Shaping a nanobody against a Flavobacterium recombinase domain-containing protein

The target, possibly one domain of the full protein, had this sequence: MINAALKKKIVTTLGKQYSGKIIEYLNKNGVYNQKGEPYSASSIQNIVGGRKNETVESHILNLLASEQKRLKLLKIKKSKIIKNK

The starting binder was a nanobody (VHH) with this sequence: QVQLVESGGGLVQAGGSLRLSCAASRSDVRLISIGWYRQAPGKQRELVADIFLEALTDYADSVKGRFTIARDNAKNTAYLQMNSLKPEDTAVYYCNAHDRSNLGEELWGQGTQVTVSS

This is the structural model for those sequences.
């Protein structure tokens, strides 16, 4: 289950529109609800709020890791431009 | 059973530097986060720094700009570089980590003493 500390990191990494980013990532990875449809925003918000769903939780962690790597690379590129080294 | 093995504490003069290390005892463990808390005598344990997943760092305001946390995921190890140390940094420093398999189950190190003399 996602606790408050992990929810805060989700919002910090993905922003206030985290539900849409999570849904897009799940769709890209072929992860759908039990009806075979995309997860709703309210379902994602419930899971992020503590409703148990181990499959979605694992994909959220993968998305966070991927986004952090992307953001880190952007910072490195900016830093090299500023330092001119 | 996963244990956190800590090293790098000690006595240093104000303005000096120390580097703390924290390593998971098993190479197959995956940690969501790893970091340090500290506790001075008579005070509550407080977050010093942590690193979540790949790169999301959080620092106590009192250490920003002086301390840097990094992790080496290949070695399941985190490092805390502590520069410009002050007497108020004197505390027992505890490594803390959260195991990915149990979605934030806490692990704690034994603690290491850091003493900064004036």
């Amino acid at each position: 289950m996602i606790n408050a500390a992990l929810k805060k990191k989700i919002v910090t990494t993905l922003g206030k529109q985290y539900s849409g980013k999570i849904i897009e990532y799940l769709n890209k990875n072929g992860v759908y609800n039990q009806k075979g449809e995309p997860y709703s925003a309210s379902s994602i918000q419930n899971i992020v709020g503590g409703r148990k769903n181990e499959t979605v939780e694992s994909h959220i962690l993968n998305l966070l890791a991927s986004e952090q790597k992307r953001l880190k690379l952007l910072k490195i590129k900016k830093s090299k431009i500023i330092k001119n080294k | 059973q996963v244990q956190l093995v800590e090293s790098g504490g000690g006595l240093v003069q104000a303005g000096g530097s120390l580097r703390l290390s924290c390593a998971a005892s098993r190479s197959d463990v995956r940690l969501i986060s790893i970091g340090w808390y500290r506790q001075a005598p008579g005070k509550q344990r407080e977050l010093v720094a942590d690193i979540f997943l790949e790169a999301l760092t959080d620092y106590a305001d009192s250490v920003k700009g002086r301390f840097t946390i990094a992790r080496d995921n290949a070695k399941n190890t985190a490092y805390l570089q502590m520069n410009s140390l002050k007497p108020e940094d004197t505390a027992v420093y505890y490594c803390n980590a959260h195991d990915r398999s149990n979605l934030g189950e806490e692990l704690w190190g034994q603690g290491t003493q850091v003493t900064v003399s004036s």

The site lay on the target's helices, at L6, K9, T12 and T13 and along a stretch from E57 to K72, together with the N-terminal residues M1, I2 and N3. The binder approached it with CDR2, around positions 52 to 56, and CDR3, around positions 100 to 103. Numbering runs sequentially along each chain and follows no antibody scheme. All structures here were computed models, and the binding outcomes were predicted from them, not measured. Each design was compared with the current lead, initially the starting nanobody.

The first design combined I32V in CDR1, L53F and A55T in CDR2, and L103E in CDR3. Binder I32 had grazed target L61, L53 had rested on L64 and A65, A55 had touched K72 and made a backbone hydrogen bond to Q68, and L103 had lain against M1 and I2. With these edits, predicted binding weakened. The model could not place the binder reliably. A charge in place of a nonpolar contact at 103 may have hurt, but no edit could be singled out.

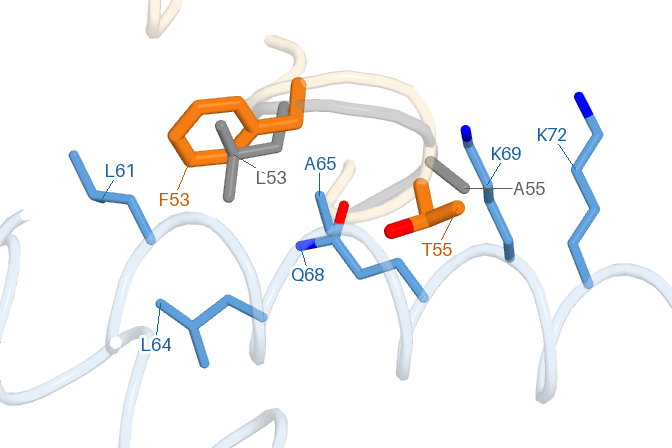
L53F and A55T laid onto the earlier pose near target L64, A65, Q68 and K72, with old side chains gray, new ones orange and target residues blue. Throughout, dashed lines are the polar contacts of just the one model drawn; the description keeps to bonds found in a majority of the models.

Next came F52S, L53M, R100K and L103F. Binder F52 had packed against target L6, K9 and L64, and R100 had leaned on L61 while hydrogen bonding to N62. L53 and L103 had their starting contacts. Following these edits, the modelled complex showed impaired binding. No dependable pose emerged. Serine gives up a whole aromatic ring and lysine offers fewer hydrogen bonding options than arginine, so there were several possible causes.

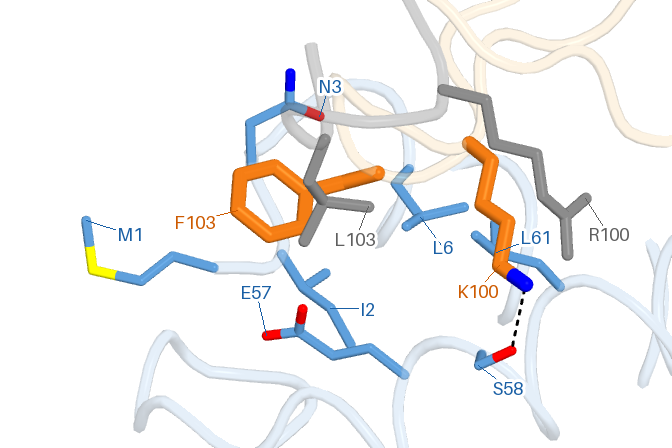
L103F and R100K near target M1, I2, N3, L6, E57, S58 and L61.

A55T was then tested alone, replacing the small binder residue beside target Q68 and K72. When it was introduced, the complex was predicted to be weaker, and its geometry was uncertain. Threonine branches right next to the backbone and carries a hydroxyl, which may have been awkward where that backbone bonded to Q68.

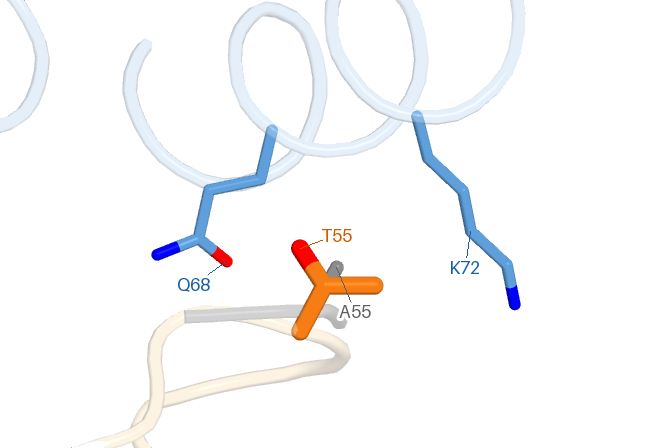
A55T beside target Q68 and K72.

A55F put an aromatic ring on the same alanine, next to target Q68 and K72. Against the current lead, it came out ahead on predicted binding and was carried forward. F55 kept the backbone bond and packed against both Q68 and K72. Elsewhere, binder L53 reached Q68, and H98 and the L103 backbone bonded to N3, while E54 lost its packing on A65 and K69. Glutamine and lysine have nonpolar stems beneath their polar tips, and the ring probably covered these in a way that neither alanine nor threonine could.

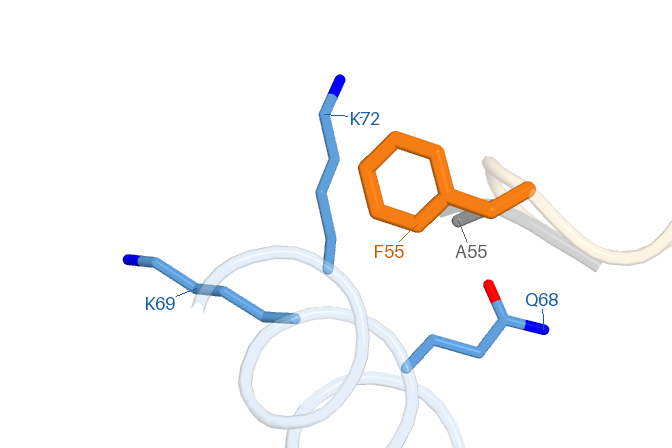
A55F among target Q68, K69 and K72.

Another design joined I32T, F52Y, F55A and R100G. Binder I32 had brushed target L6 and L61, and F52 had sat on L6, K9 and L64 with a backbone bond to Q68. F55 had covered Q68 and K72, and R100 had engaged L61 and N62. With these edits in place, the binder fell far short of the current lead in the prediction. It had no trustworthy pose. Losing large side chains from both loops could explain this, although the individual costs were unknown.

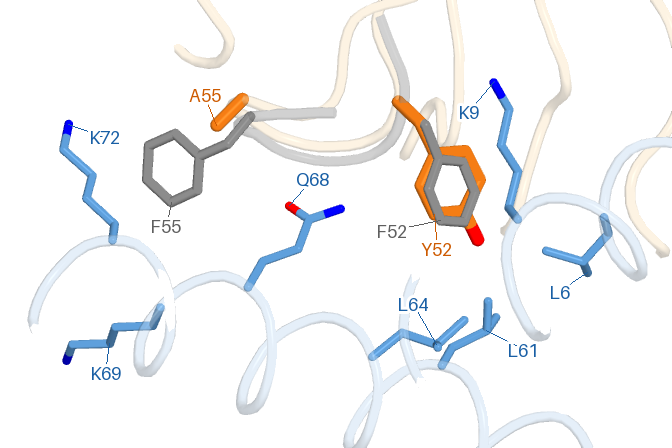
F52Y and F55A laid onto the earlier pose near target L6, K9, L64, Q68 and K72.

L53Q changed the CDR2 leucine that packed against target L64, A65 and Q68. Predicted affinity following this edit turned out much lower, and the binder no longer docked convincingly. Glutamine is close to leucine in size, so polarity was the likelier problem. Its amide would find no hydrogen bonding partner in the side chains of L64 and A65.

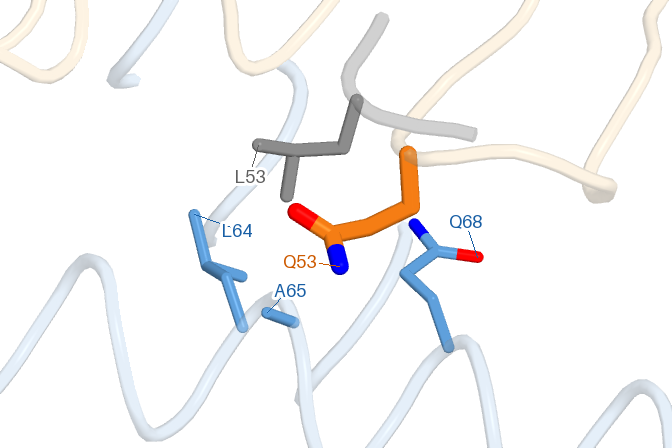
L53Q facing target L64, A65 and Q68.

F52Y, L53G, F55L and L103V were tried together. The three CDR2 residues had spanned the target from L6 and K9 across L64 to K72, while binder L103 had packed on L6 and L61 and bonded through its backbone to N3. With this set, predicted binding weakened sharply. The placement was too uncertain to read new contacts. Three edits shrank nonpolar side chains and one added a hydroxyl, and any of them could have contributed.

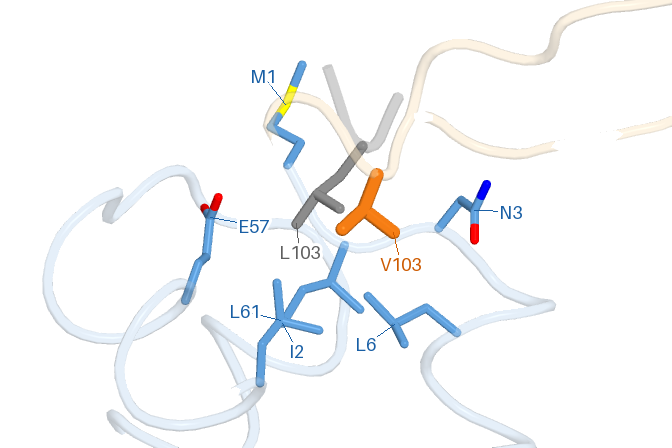
L103V laid onto the earlier pose near target M1, I2, N3, L6, E57 and L61.

L103P altered only the CDR3 leucine, with its packing on target L6 and L61 and its backbone bond to N3. Following this edit, the modelled complex showed severely impaired binding, without a settled pose. Proline has a shorter reach, lacks a backbone NH and restricts the chain, so it may have bent the loop away from the target's N-terminus.

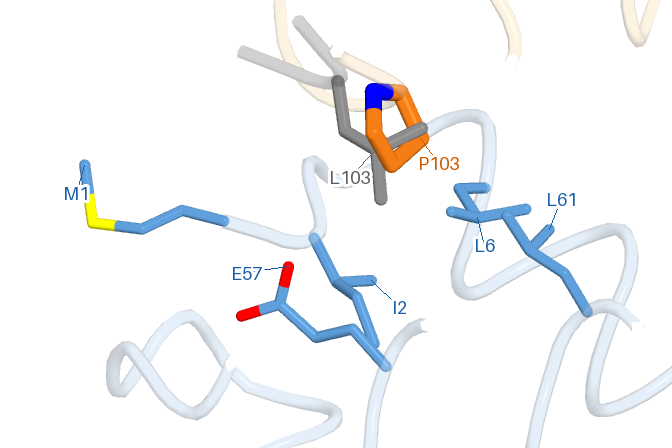
L103P near target M1, I2, L6, E57 and L61.

D50S replaced the CDR2 aspartate that formed a salt bridge with target K9 in the current lead. When it was introduced, the predicted complex was far weaker, and the binder's position became unclear. Serine is shorter and neutral, which suggested that the positive tip of K9 needed a negative partner.

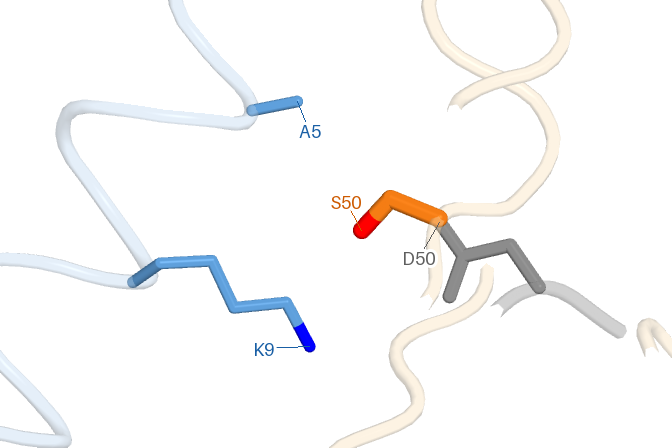
D50S near target A5 and K9.

F52Q exchanged the ring that lay on target L6, K9 and L64 for an amide. Against the current lead, it lost heavily on predicted binding. No reliable arrangement was found. The two leucines and the stem of K9 offer a greasy surface, which a flexible polar side chain probably covered poorly.

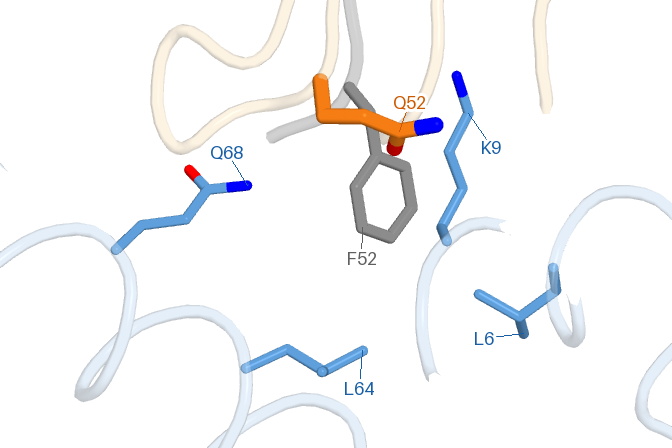
F52Q laid onto the earlier pose among target L6, K9, L64 and Q68.

E54L changed a CDR2 glutamate whose only steady contact was a backbone bond to target Q68. With it in place, the binder was predicted to outperform the current lead, and it took over that role. L54 kept the bond and packed on A65 and K69. Binder F55 also reached K69, R100 bonded to the S58 backbone, and L103 touched E57, although the L53 contact with Q68 and the L103 bond to N3 disappeared. Glutamate might seem a natural neighbour for K69, but it had formed no salt bridge. Covering A65 and the lysine's stem was apparently worth more.

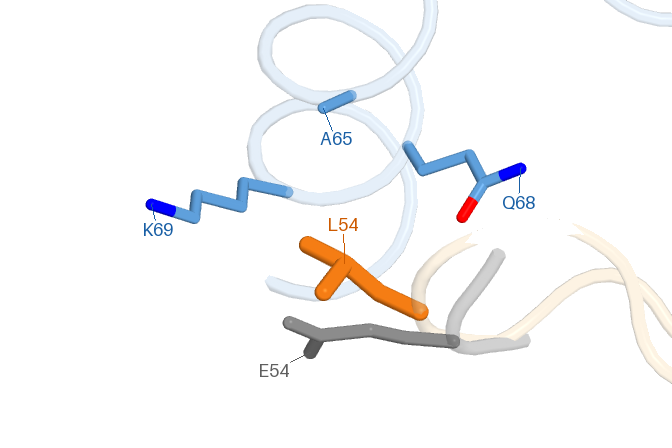
E54L beside target A65, Q68 and K69.

S101R lengthened a CDR3 residue that had no steady contact with the target. Predicted affinity following this edit was essentially unchanged, and the current lead stayed. The arginine found no lasting partner either, probably because it faced solvent.

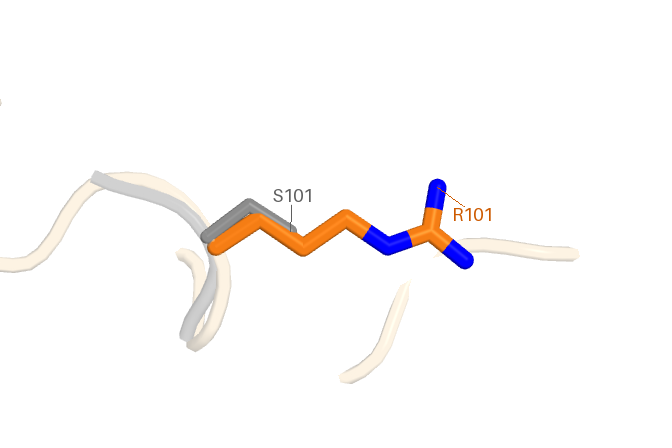
S101R, with no target residue close enough to be drawn.

The next design carried I34M in CDR1 and H98D, L103I and E106Q in CDR3. Binder H98 had hydrogen bonded to target N3, and L103 had packed on L6, E57 and L61, while I34 and E106 had no steady contacts. With these edits, predicted binding improved, and all four were carried forward. I103 packed on L61 and made a backbone-to-backbone hydrogen bond with M1. M34, D98 and Q106 made no lasting contact, so the H98 bond was gone. A better seating of CDR3 against the N-terminus was plausible, but the gain belonged to the group as a whole.

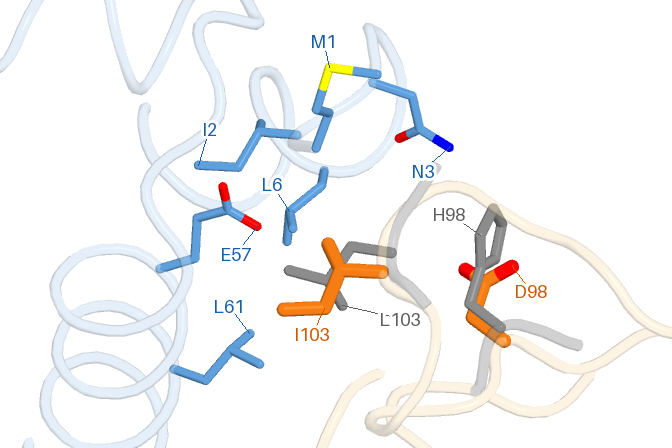
L103I and H98D near target M1, I2, N3, L6, E57 and L61.

S101R was tried again in this new background, where the serine still had no regular target partner. Following the edit, the modelled complex showed about the same binding, and the edit was not kept. R101 again stayed clear of the target, so its extra length and charge seemed to have nothing to act on.

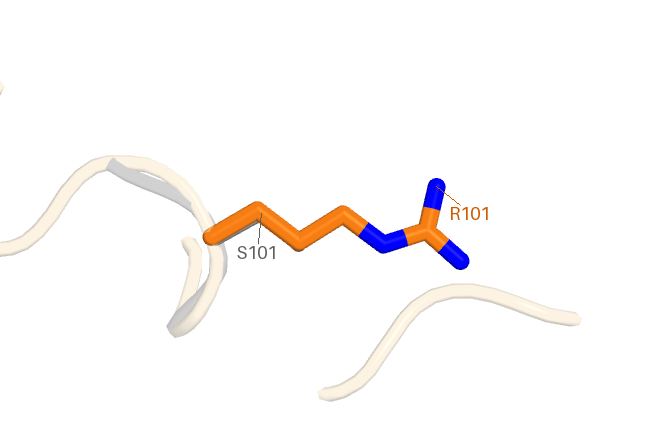
S101R in the updated binder, with no target residue near enough to be shown.

G104N added a side chain to the CDR3 glycine whose backbone hydrogen bonded to target N3. When it was introduced, the complex was predicted to be much weaker. N104 merely grazed M1, the bond to N3 was lost, and neighbouring I103 lost its backbone bond with M1. Glycine's small size and conformational freedom had probably let the two backbones lie close together.

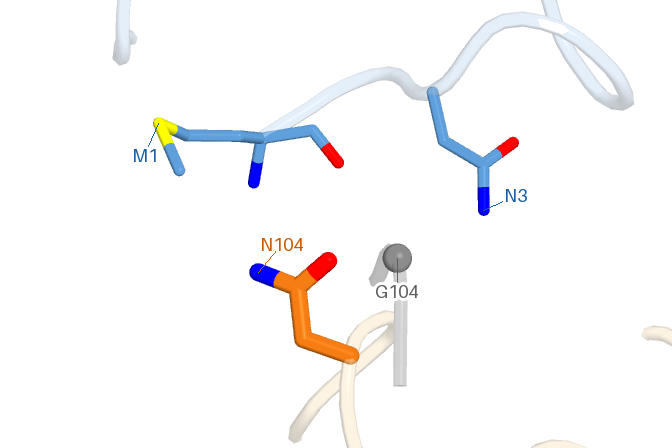
G104N beside target M1 and N3.

L54E, F55A, D98N and I103L were then combined. Binder L54 had packed on target A65 and K69, F55 on Q68, K69 and K72, and I103 on L61 while bonding to M1. D98 had no steady contact. Against the current lead, this design lost by a wide margin in predicted binding. E54 kept only its backbone bond to Q68, A55 scarcely reached Q68, and N98 only brushed N3. L103 bonded to N3 and packed on L6 and L61, and L53 regained Q68. Undoing two individually favourable CDR2 edits was a likely cause, though the CDR3 edits may have shared in it.

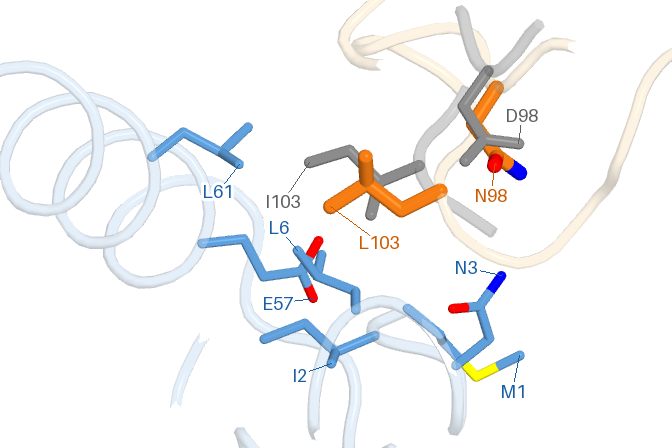
I103L and D98N near target M1, I2, N3, L6, E57 and L61.

The best design overall carried I34M, E54L, A55F, H98D, L103I and E106Q. It was predicted to bind far better than the start, with moderate confidence in the modelled interface.

Its sequence was: QVQLVESGGGLVQAGGSLRLSCAASRSDVRLISMGWYRQAPGKQRELVADIFLLFLTDYADSVKGRFTIARDNAKNTAYLQMNSLKPEDTAVYYCNADDRSNIGEQLWGQGTQVTVSS

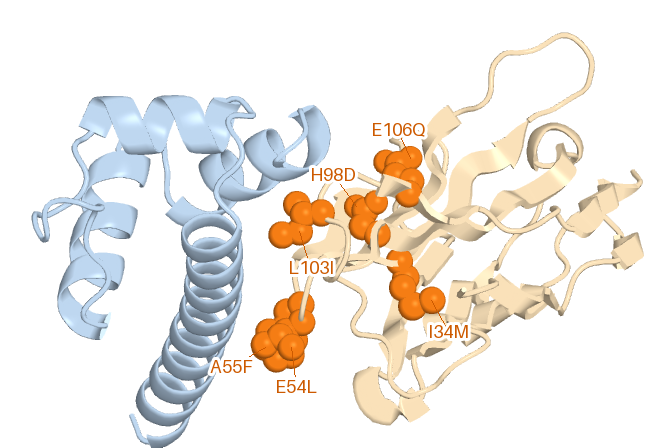
The whole final complex, with the target pale blue, the binder pale orange and side chains that differ from the start as orange spheres.

The predictions favoured a nonpolar CDR2 strip along the target's helices: an aromatic F52 on L6, K9 and L64, L53 on L64 and A65, L54 on A65 and K69, and an aromatic F55 over Q68, K69 and K72. Backbone bonds to Q68 and an acidic D50 paired with K9 supported this strip, with binder I32 on L61 and L56 on T12 at its margins. In CDR3, they favoured an aliphatic residue at 103 against L61 and glycine at 104, allowing backbone bonds to M1 and N3. R100 engaged S58, L61 and N62, though it was never changed alone, and arginine at 101 added nothing. The models argued against glutamine at 52 or 53, glutamate at 54, alanine or threonine at 55, loss of the charge at 50, proline at 103 and asparagine at 104.